Interviewer: This site on uL14, a protein of the eukaryotic large ribosomal subunit, sets greasy strand residues beside loops bearing lysine and arginine. How does a nanobody cover the one while accommodating the other? Here are the sequences, each numbered sequentially, without an antibody numbering scheme.

Target: MAQKGKGVINGTKFRTTLGLPVGANINCADNSGAKSLCIVAVTRVRGRLNRLPSSGPGSMVLVTVKKGKPELKKKITIAIIIRQKKSWRRKDGNFVLFEDNAAVIANPKGDLKGSSIAGPVAKECADLWPKIAAIANSIL

Starting nanobody: QVQLQESGGGLVQPGGSLRLSCAASGSIASVLLMGWYRQPPGKQREWVATIYSDGNTEYADSVKGRFAISRDNAKNTVYLQMNDLKPEDTAVYYCNAESIRGTSWGQGTQVTVSS

Co-folded model of the target and the binder:
Amino acid sequence: MAQKGKGVINGTKFRTTLGLPVGANINCADNSGAKSLCIVAVTRVRGRLNRLPSSGPGSMVLVTVKKGKPELKKKITIAIIIRQKKSWRRKDGNFVLFEDNAAVIANPKGDLKGSSIAGPVAKECADLWPKIAAIANSIL
Amino acid sequence: QVQLQESGGGLVQPGGSLRLSCAASGSIASVLLMGWYRQPPGKQREWVATIYSDGNTEYADSVKGRFAISRDNAKNTVYLQMNDLKPEDTAVYYCNAESIRGTSWGQGTQVTVSS
Repeated sequence: MAQKGKGVINGTKFRTTLGLPVGANINCADNSGAKSLCIVAVTRVRGRLNRLPSSGPGSMVLVTVKKGKPELKKKITIAIIIRQKKSWRRKDGNFVLFEDNAAVIANPKGDLKGSSIAGPVAKECADLWPKIAAIANSIL
Repeated sequence: QVQLQESGGGLVQPGGSLRLSCAASGSIASVLLMGWYRQPPGKQREWVATIYSDGNTEYADSVKGRFAISRDNAKNTVYLQMNDLKPEDTAVYYCNAESIRGTSWGQGTQVTVSS
């Protein structure tokens, strides 16, 4: 899987604070029919043994659908995190947070199940996922 | 940990078929989905197919209708049936598994499609 890194140059690499652990409940912000999701795993992790991973904006996660259309409920599917409530520091020194935790349903390539996204998308997510950037109404 | 071993790669003529296998061992009860990726010469690894825990499947557009992913739960093995192979299908094929602890990858198996 391809992964866009933040620049690694002389100095400290900026990291987003990963505020969404396995077990977190999050909103589904697309029009796929899913309403509420629970994170069951994080994909593309850098391998810390015997640890459950956490996720943040732009992470690809495995979720179960907790609320939504009956055909979607209890199935494991893939989602991409677009908003996080827990603040993080950006490269310019500003802190950013969103009003909720949210994700959209996708396949492993990043193609979206829905056709629209409600609410803003974090810039960190949009930078990694062109399909999300293309349909986002607002990128913050 | 989940260990994955691919097999079934080889040299095949355009239009031919191959079946890849991915045998899983270790902590397999924690596996939530499995899939196939490929890395063509000089290119980045790209997604090919996924089989979810409920048996649903998804495919990359470039392989829809030609490839089929399946699973034999008794053998803990996932297969990729590749039909109507084309030179652009030439790549190292990797199996992966997503579990609650993270992603596991196999070592890869070479598929070469050439006349």

Designer: All structures and outcomes here come from computation, not experiment. Initially, the binder's Leu32, Leu33 and Tyr52 cover a patch formed by the target's Leu62, Ile76 and Ile78. Around it, binder Trp47 rests on the target's Asn107–Lys109 loop, Asp54 pairs with target Lys75, and CDR3 runs along target Thr43 and Arg44. Each round is compared with the reference, the best design so far.

Interviewer: Does p.Ile100Trp, in CDR3, compromise recognition of the target?

Designer: Yes, predicted recognition is severely compromised. Ile100 only grazes the target's Val40, Ala41, Leu52 and Pro53, and with tryptophan no reliable binding pose emerges. Light contact need not mean spare room, and the indole is probably too bulky.

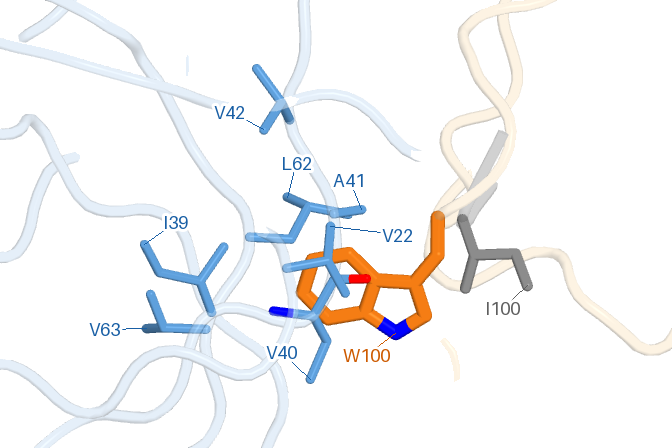
Mutation p.Ile100Trp overlaid on the earlier pose near target Val40, Ala41 and Leu62, with the old side chain gray, the new one orange and target residues blue. Each close-up shows one of several predicted models, with close polar atoms joined by dashes; the discussion ignores those that don't recur across predictions.

Interviewer: Does p.Asn56Asp, in CDR2, reduce affinity?

Designer: Yes, it sharply reduces predicted affinity. Asn56 has no consistent target contact, and the variant cannot be placed with confidence. Contacts don't explain this, though another acid between the binder's Asp54 and Glu58 may crowd the loop with negative charge.

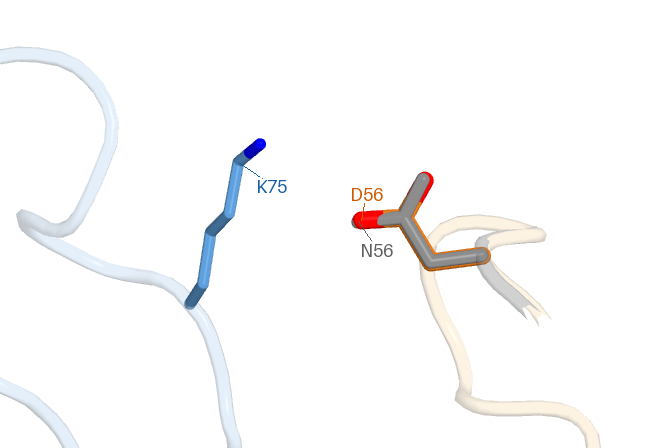
Mutation p.Asn56Asp overlaid on the earlier pose, with target Lys75.

Interviewer: Suppose p.Glu58Gln were present in CDR2. Would this become a poorer binder?

Designer: No, a better one in the prediction, and it becomes the reference. Both side chains just brush the target's Asn107 and Pro108, so no new contact accounts for the gain. A neutral amide of the same length may cost less to shield from water than a carboxylate.

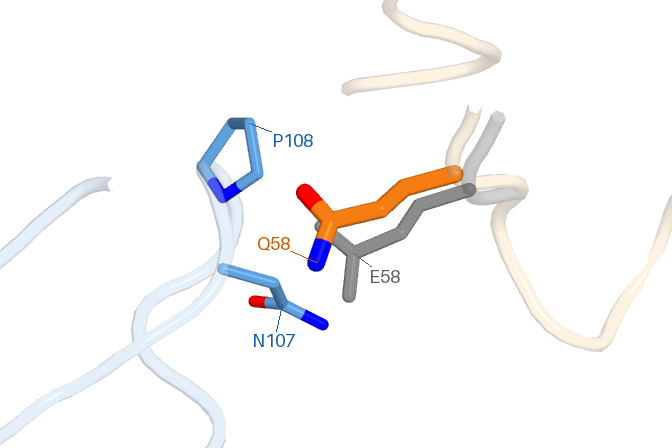
Mutation p.Glu58Gln beside target Asn107 and Pro108.

Interviewer: Does p.Gly102Met, in CDR3, improve binding, or is it a liability?

Designer: Neither; it's predicted to be roughly neutral. Glycine lightly touches the target's Val45 and Gly47. Methionine settles against Gly47, and binder Thr103 gains packing on target Arg44, but these additions bring no clear benefit. Gly102 stays.

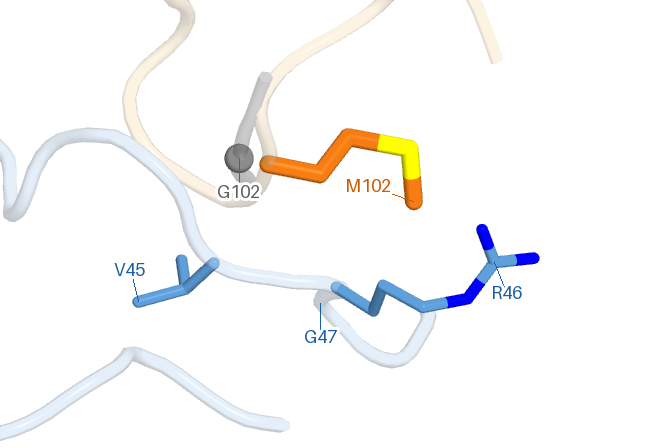
Mutation p.Gly102Met beside target Val45, Arg46 and Gly47.

Interviewer: Does the p.Glu98Leu variant, also in CDR3, bind more tightly than the reference?

Designer: No, far less tightly, by prediction. Glu98 lies against the target's Thr43, and leucine leaves no convincing pose. I infer that the acid suits this polar edge, near target Arg44, although no salt bridge appears.

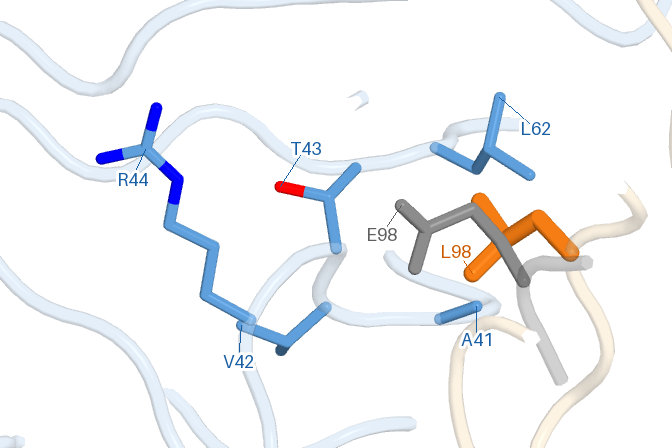
Mutation p.Glu98Leu with target Thr43, Arg44 and Leu62.

Interviewer: Does p.Leu32Trp, in CDR1, compromise recognition?

Designer: Yes, modelled recognition suffers greatly. Leu32 nestles against the target's Val40 and Leu62, whereas the tryptophan variant has no dependable pose. Hydrophobicity alone seems insufficient, and a broad, rigid ring probably cannot fit where leucine does.

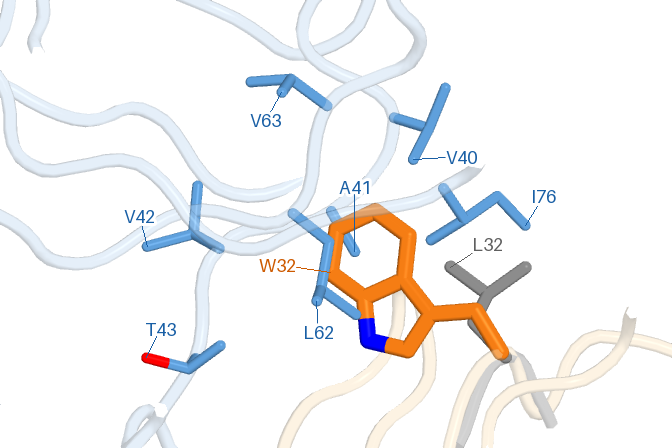
Mutation p.Leu32Trp overlaid on the earlier pose near target Val40, Leu62 and Ile76.

Interviewer: Does p.Tyr52Gln, in CDR2, reduce affinity?

Designer: Yes, the computed affinity falls steeply. Tyr52 lies across the target's Ile76 and Thr77, and with glutamine the complex becomes uncertain. A thin, polar side chain presumably cannot replace the flat surface that the ring lays on this strand.

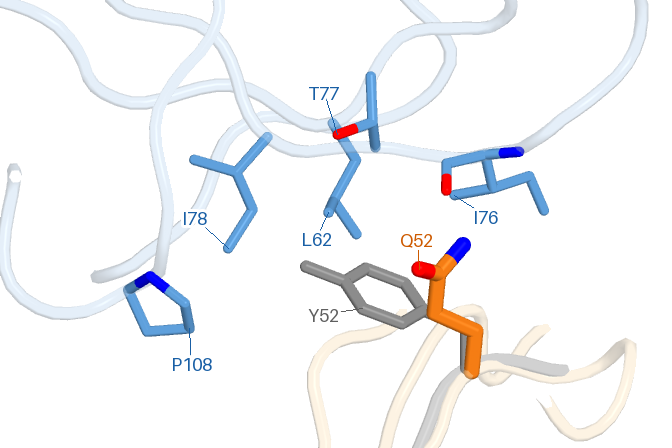
Mutation p.Tyr52Gln overlaid on the earlier pose near target Ile76, Thr77 and Ile78.

Interviewer: Suppose CDR3 carried p.Arg101Pro. Would the binder be poorer?

Designer: Yes, it's expected to be much poorer. Arg101 makes a main-chain hydrogen bond with the target's Gly47, while proline keeps no stable contact. Binder Thr103 also loses its hydrogen bonds to the backbone of target Arg44 and Val45. Proline lacks an amide hydrogen and restricts the chain's shape, so it likely disrupts the pairing of this whole stretch.

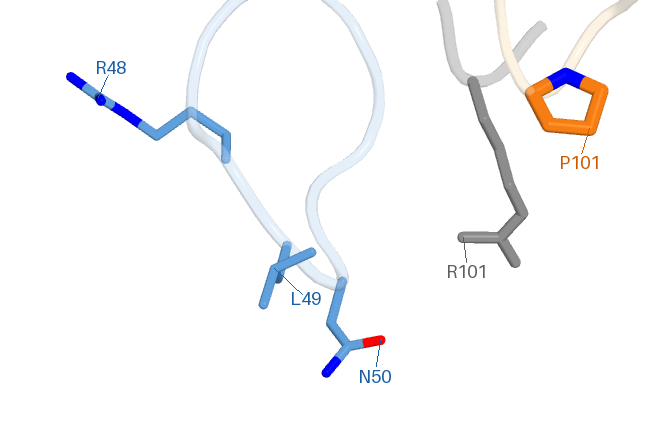
Mutation p.Arg101Pro with target Arg48, Leu49 and Asn50.

Interviewer: Is p.Glu98Arg an improvement or a liability?

Designer: It's a major predicted liability. Glutamate's contact with target Thr43 gives way to no trustworthy pose at all. Arginine is longer and brings positive charge toward target Arg44. Since leucine also fares badly, glutamate's shape and charge may both matter.

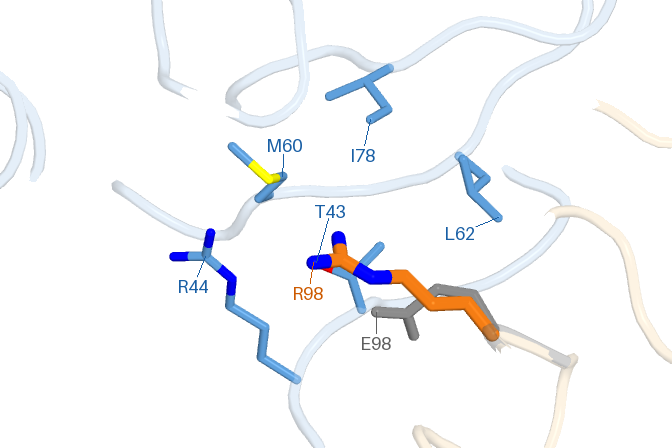
Mutation p.Glu98Arg overlaid on the earlier pose near target Thr43, Arg44 and Leu62.

Interviewer: Does p.Leu33Gln, in CDR1, make binding tighter than the reference's?

Designer: No, the prediction is much weaker binding. Leu33 sits on the target's Leu62 and Ile78, and the glutamine variant finds no well-defined placement. An amide there would probably give up water without gaining hydrogen-bond partners.

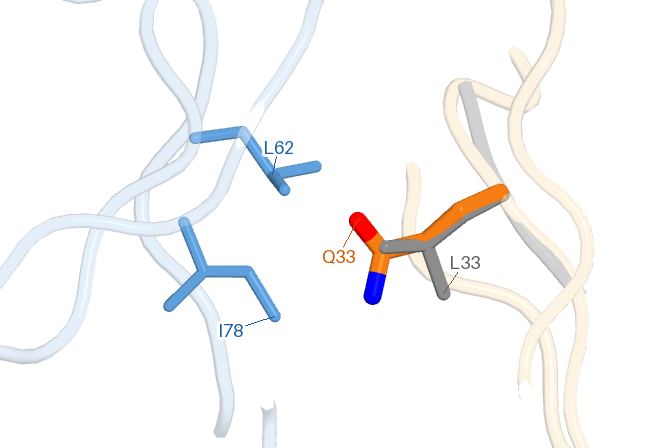
Mutation p.Leu33Gln overlaid on the earlier pose, with target Leu62 and Ile78.

Interviewer: Does p.Gln58Asp compromise recognition?

Designer: Yes, predicted recognition declines. Glutamine skims the target's Asn107 and Pro108, but the shorter aspartate skims only Asn107, and binder Tyr52 loses its packing on target Thr77. Both acids now trail glutamine, suggesting that negative charge is unwelcome here.

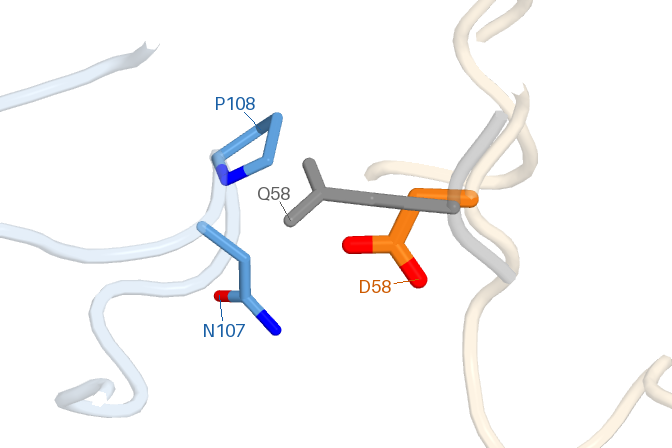
Mutation p.Gln58Asp beside target Asn107 and Pro108.

Interviewer: Does p.Asp54Gln, in CDR2, reduce affinity?

Designer: No, it raises predicted affinity, and joins Gln58 in the new reference. Despite its salt bridge in the starting design, Asp54 by now hardly touches the target's Lys75 and Ile76. Glutamine packs against both and hydrogen-bonds to the backbone of target Lys74 and Ile76. Its extra carbon plausibly brings the amide within reach of that main chain.

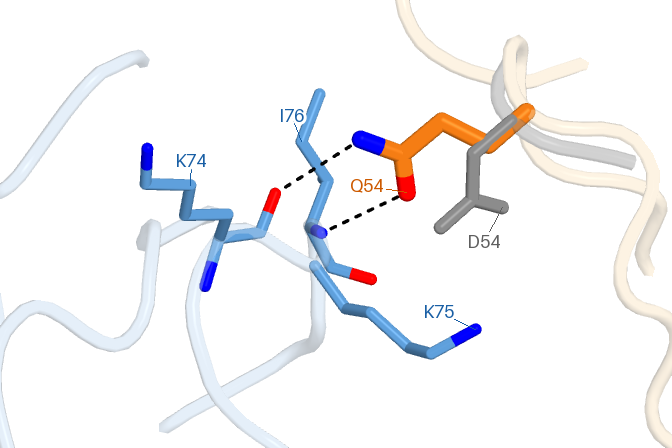
Mutation p.Asp54Gln beside target Lys74, Lys75 and Ile76.

Interviewer: Suppose we had p.Gln54Asn. Would that be a poorer binder?

Designer: Yes, a far poorer one, as modelled. Glutamine's packing and backbone hydrogen bonds are replaced by an unresolved pose. Asparagine keeps the amide but is one carbon shorter, which supports the idea that reach matters.

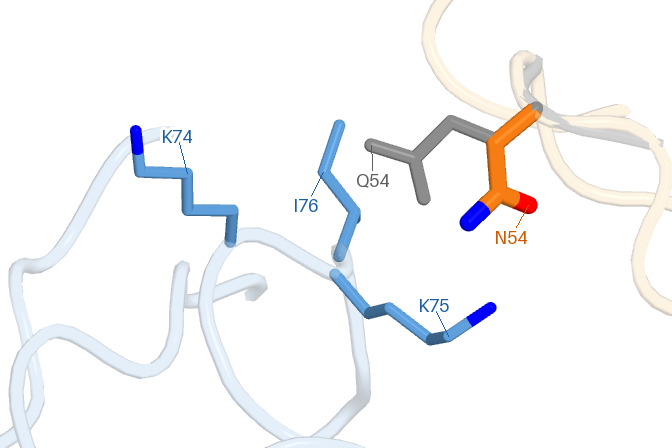
Mutation p.Gln54Asn overlaid on the earlier pose near target Lys74, Lys75 and Ile76.

Interviewer: Does p.Leu32Lys help binding or hinder it?

Designer: It's predicted to hinder it. Leucine contacts the target's Val40, Leu62 and Ile76; lysine keeps the last two but loses Val40. Binder Ile100 gains packing on target Val22 and Leu52, without making up the difference. Lysine's carbon chain seems a partial substitute for leucine, with a charge ill suited to this greasy patch.

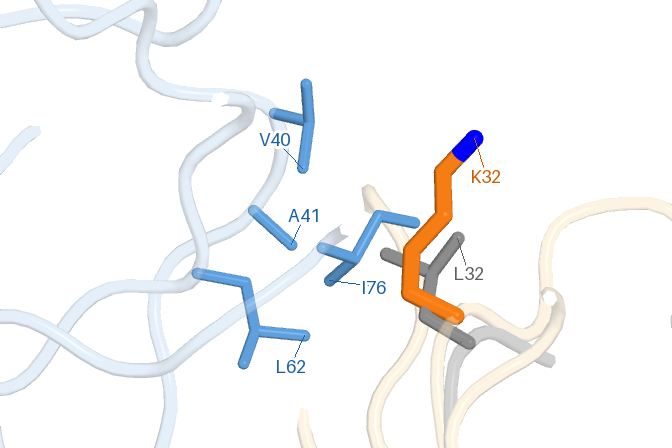
Mutation p.Leu32Lys with target Val40, Leu62 and Ile76.

Interviewer: With Gln54 and Gln58 in place, does the p.Asn56Asp variant bind more tightly than the reference?

Designer: Yes, more tightly in the prediction, and it's carried forward. Asn56 merely grazes the target's Ile76, whereas aspartate forms a salt bridge with target Lys75. Binder Leu33 also gains packing on target Ile78, and binder Glu98 on target Leu62. This mutation fares very badly in the second round, when positions 54 and 58 are both acidic. Neutralizing them may let a lone acid serve the lysine, though we can't tell which neighbor matters more.

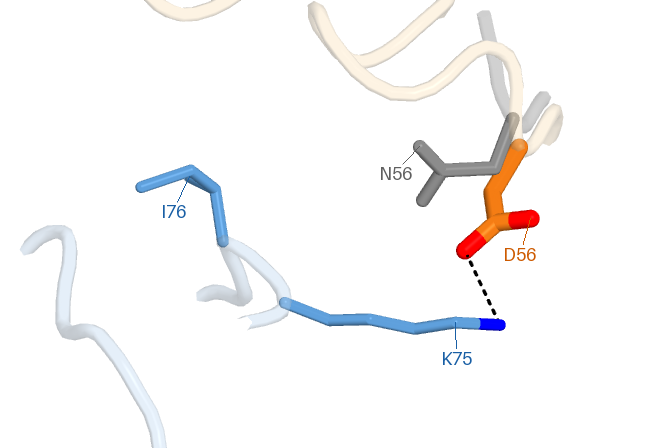
Mutation p.Asn56Asp beside target Lys75 and Ile76.

Interviewer: Does p.Leu33Lys compromise recognition?

Designer: Yes, computed recognition drops drastically. Leucine covers the target's Leu62 and Ile78, and lysine yields no credible pose. Together with the glutamine result, this suggests that the spot needs a nonpolar side chain.

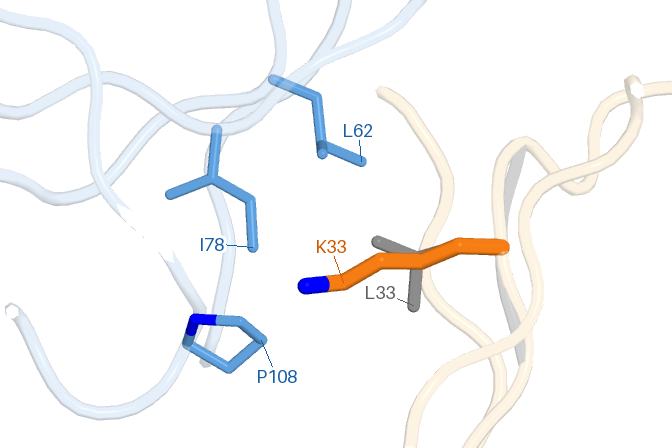
Mutation p.Leu33Lys overlaid on the earlier pose near target Leu62, Ile78 and Pro108.

Interviewer: Does p.Gln54Arg reduce affinity?

Designer: Yes, expected affinity is greatly reduced. Glutamine packs on the target's Lys75 and Ile76 and hydrogen-bonds to the Ile76 backbone. Arginine shifts both its packing and its backbone bond to target Lys74. Meanwhile, binder Gln58 loses its packing on target Asn107, and binder Glu98 on target Leu62. Arginine may overshoot, and its charge probably sits poorly beside two lysines.

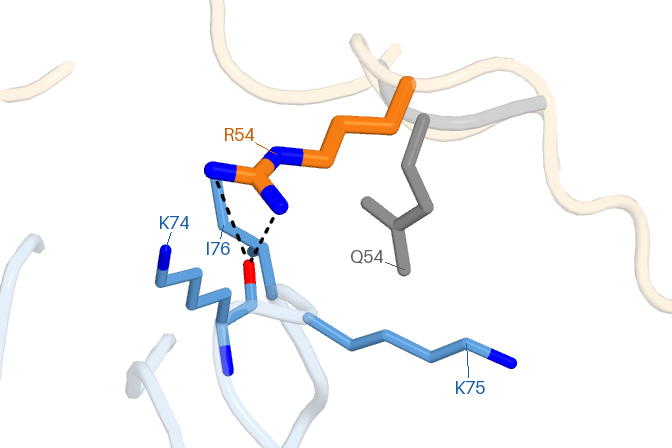
Mutation p.Gln54Arg beside target Lys74, Lys75 and Ile76.

Interviewer: Suppose p.Gln58Met were present. Would the binder become poorer?

Designer: Yes, poorer by prediction, so Gln58 stays. Both residues rest against the target's Asn107, so the contacts don't explain the loss. Being uncharged is apparently not enough, and a polar amide may be a better neighbor for asparagine.

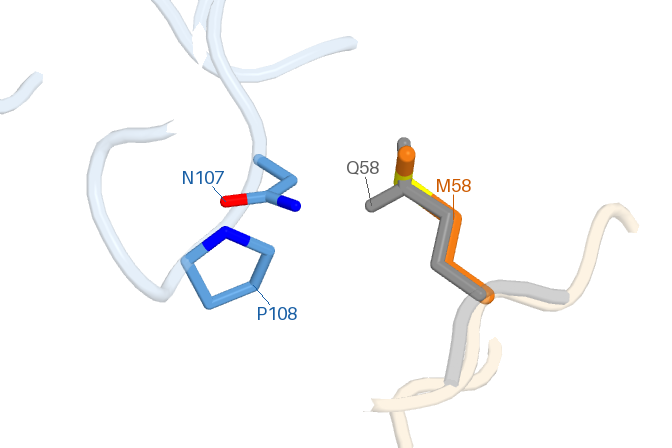
Mutation p.Gln58Met beside target Asn107 and Pro108.

Interviewer: Which design is best overall?

Designer: The one carrying p.Asp54Gln/p.Asn56Asp/p.Glu58Gln, all in CDR2. It is predicted to bind far better than the starting nanobody, with a confidently modelled interface.

Final nanobody: QVQLQESGGGLVQPGGSLRLSCAASGSIASVLLMGWYRQPPGKQREWVATIYSQGDTQYADSVKGRFAISRDNAKNTVYLQMNDLKPEDTAVYYCNAESIRGTSWGQGTQVTVSS

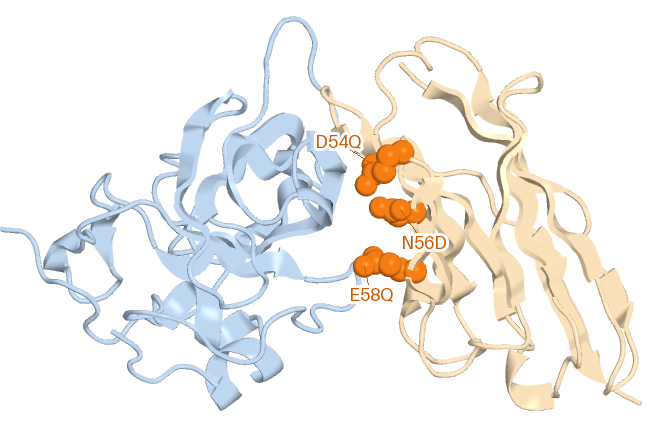
The whole final complex, with the target pale blue, the binder pale orange and side chains that differ from the start as orange spheres.

Interviewer: What does this target want from a binder?

Designer: The predictions favor a close-fitting hydrophobic center: binder Leu32 and Leu33 over the target's Val40, Leu62, Ile76 and Ile78, and the ring of binder Tyr52 along target Ile76 to Ile78. Binder Trp47 covers the target's Asn107–Lys109 loop, though no round tests it.

At the rim, they favor glutamine at binder position 54 to reach the target's Ile76 backbone, and glutamine at 58 beside target Asn107. With those in place, aspartate at 56 suits target Lys75. In CDR3, they favor Glu98 against target Thr43 and Leu62, and a backbone free to pair with the target's Arg44–Gly47 stretch.

On the binder, they argue against tryptophan at 32 or 100, polar or charged replacements for the central leucines and tyrosine, proline at 101, and leucine or arginine at 98. They also disfavor a shorter or positively charged side chain at 54, an acid or methionine at 58, and a cluster of acids in CDR2, even though the target's rim is basic.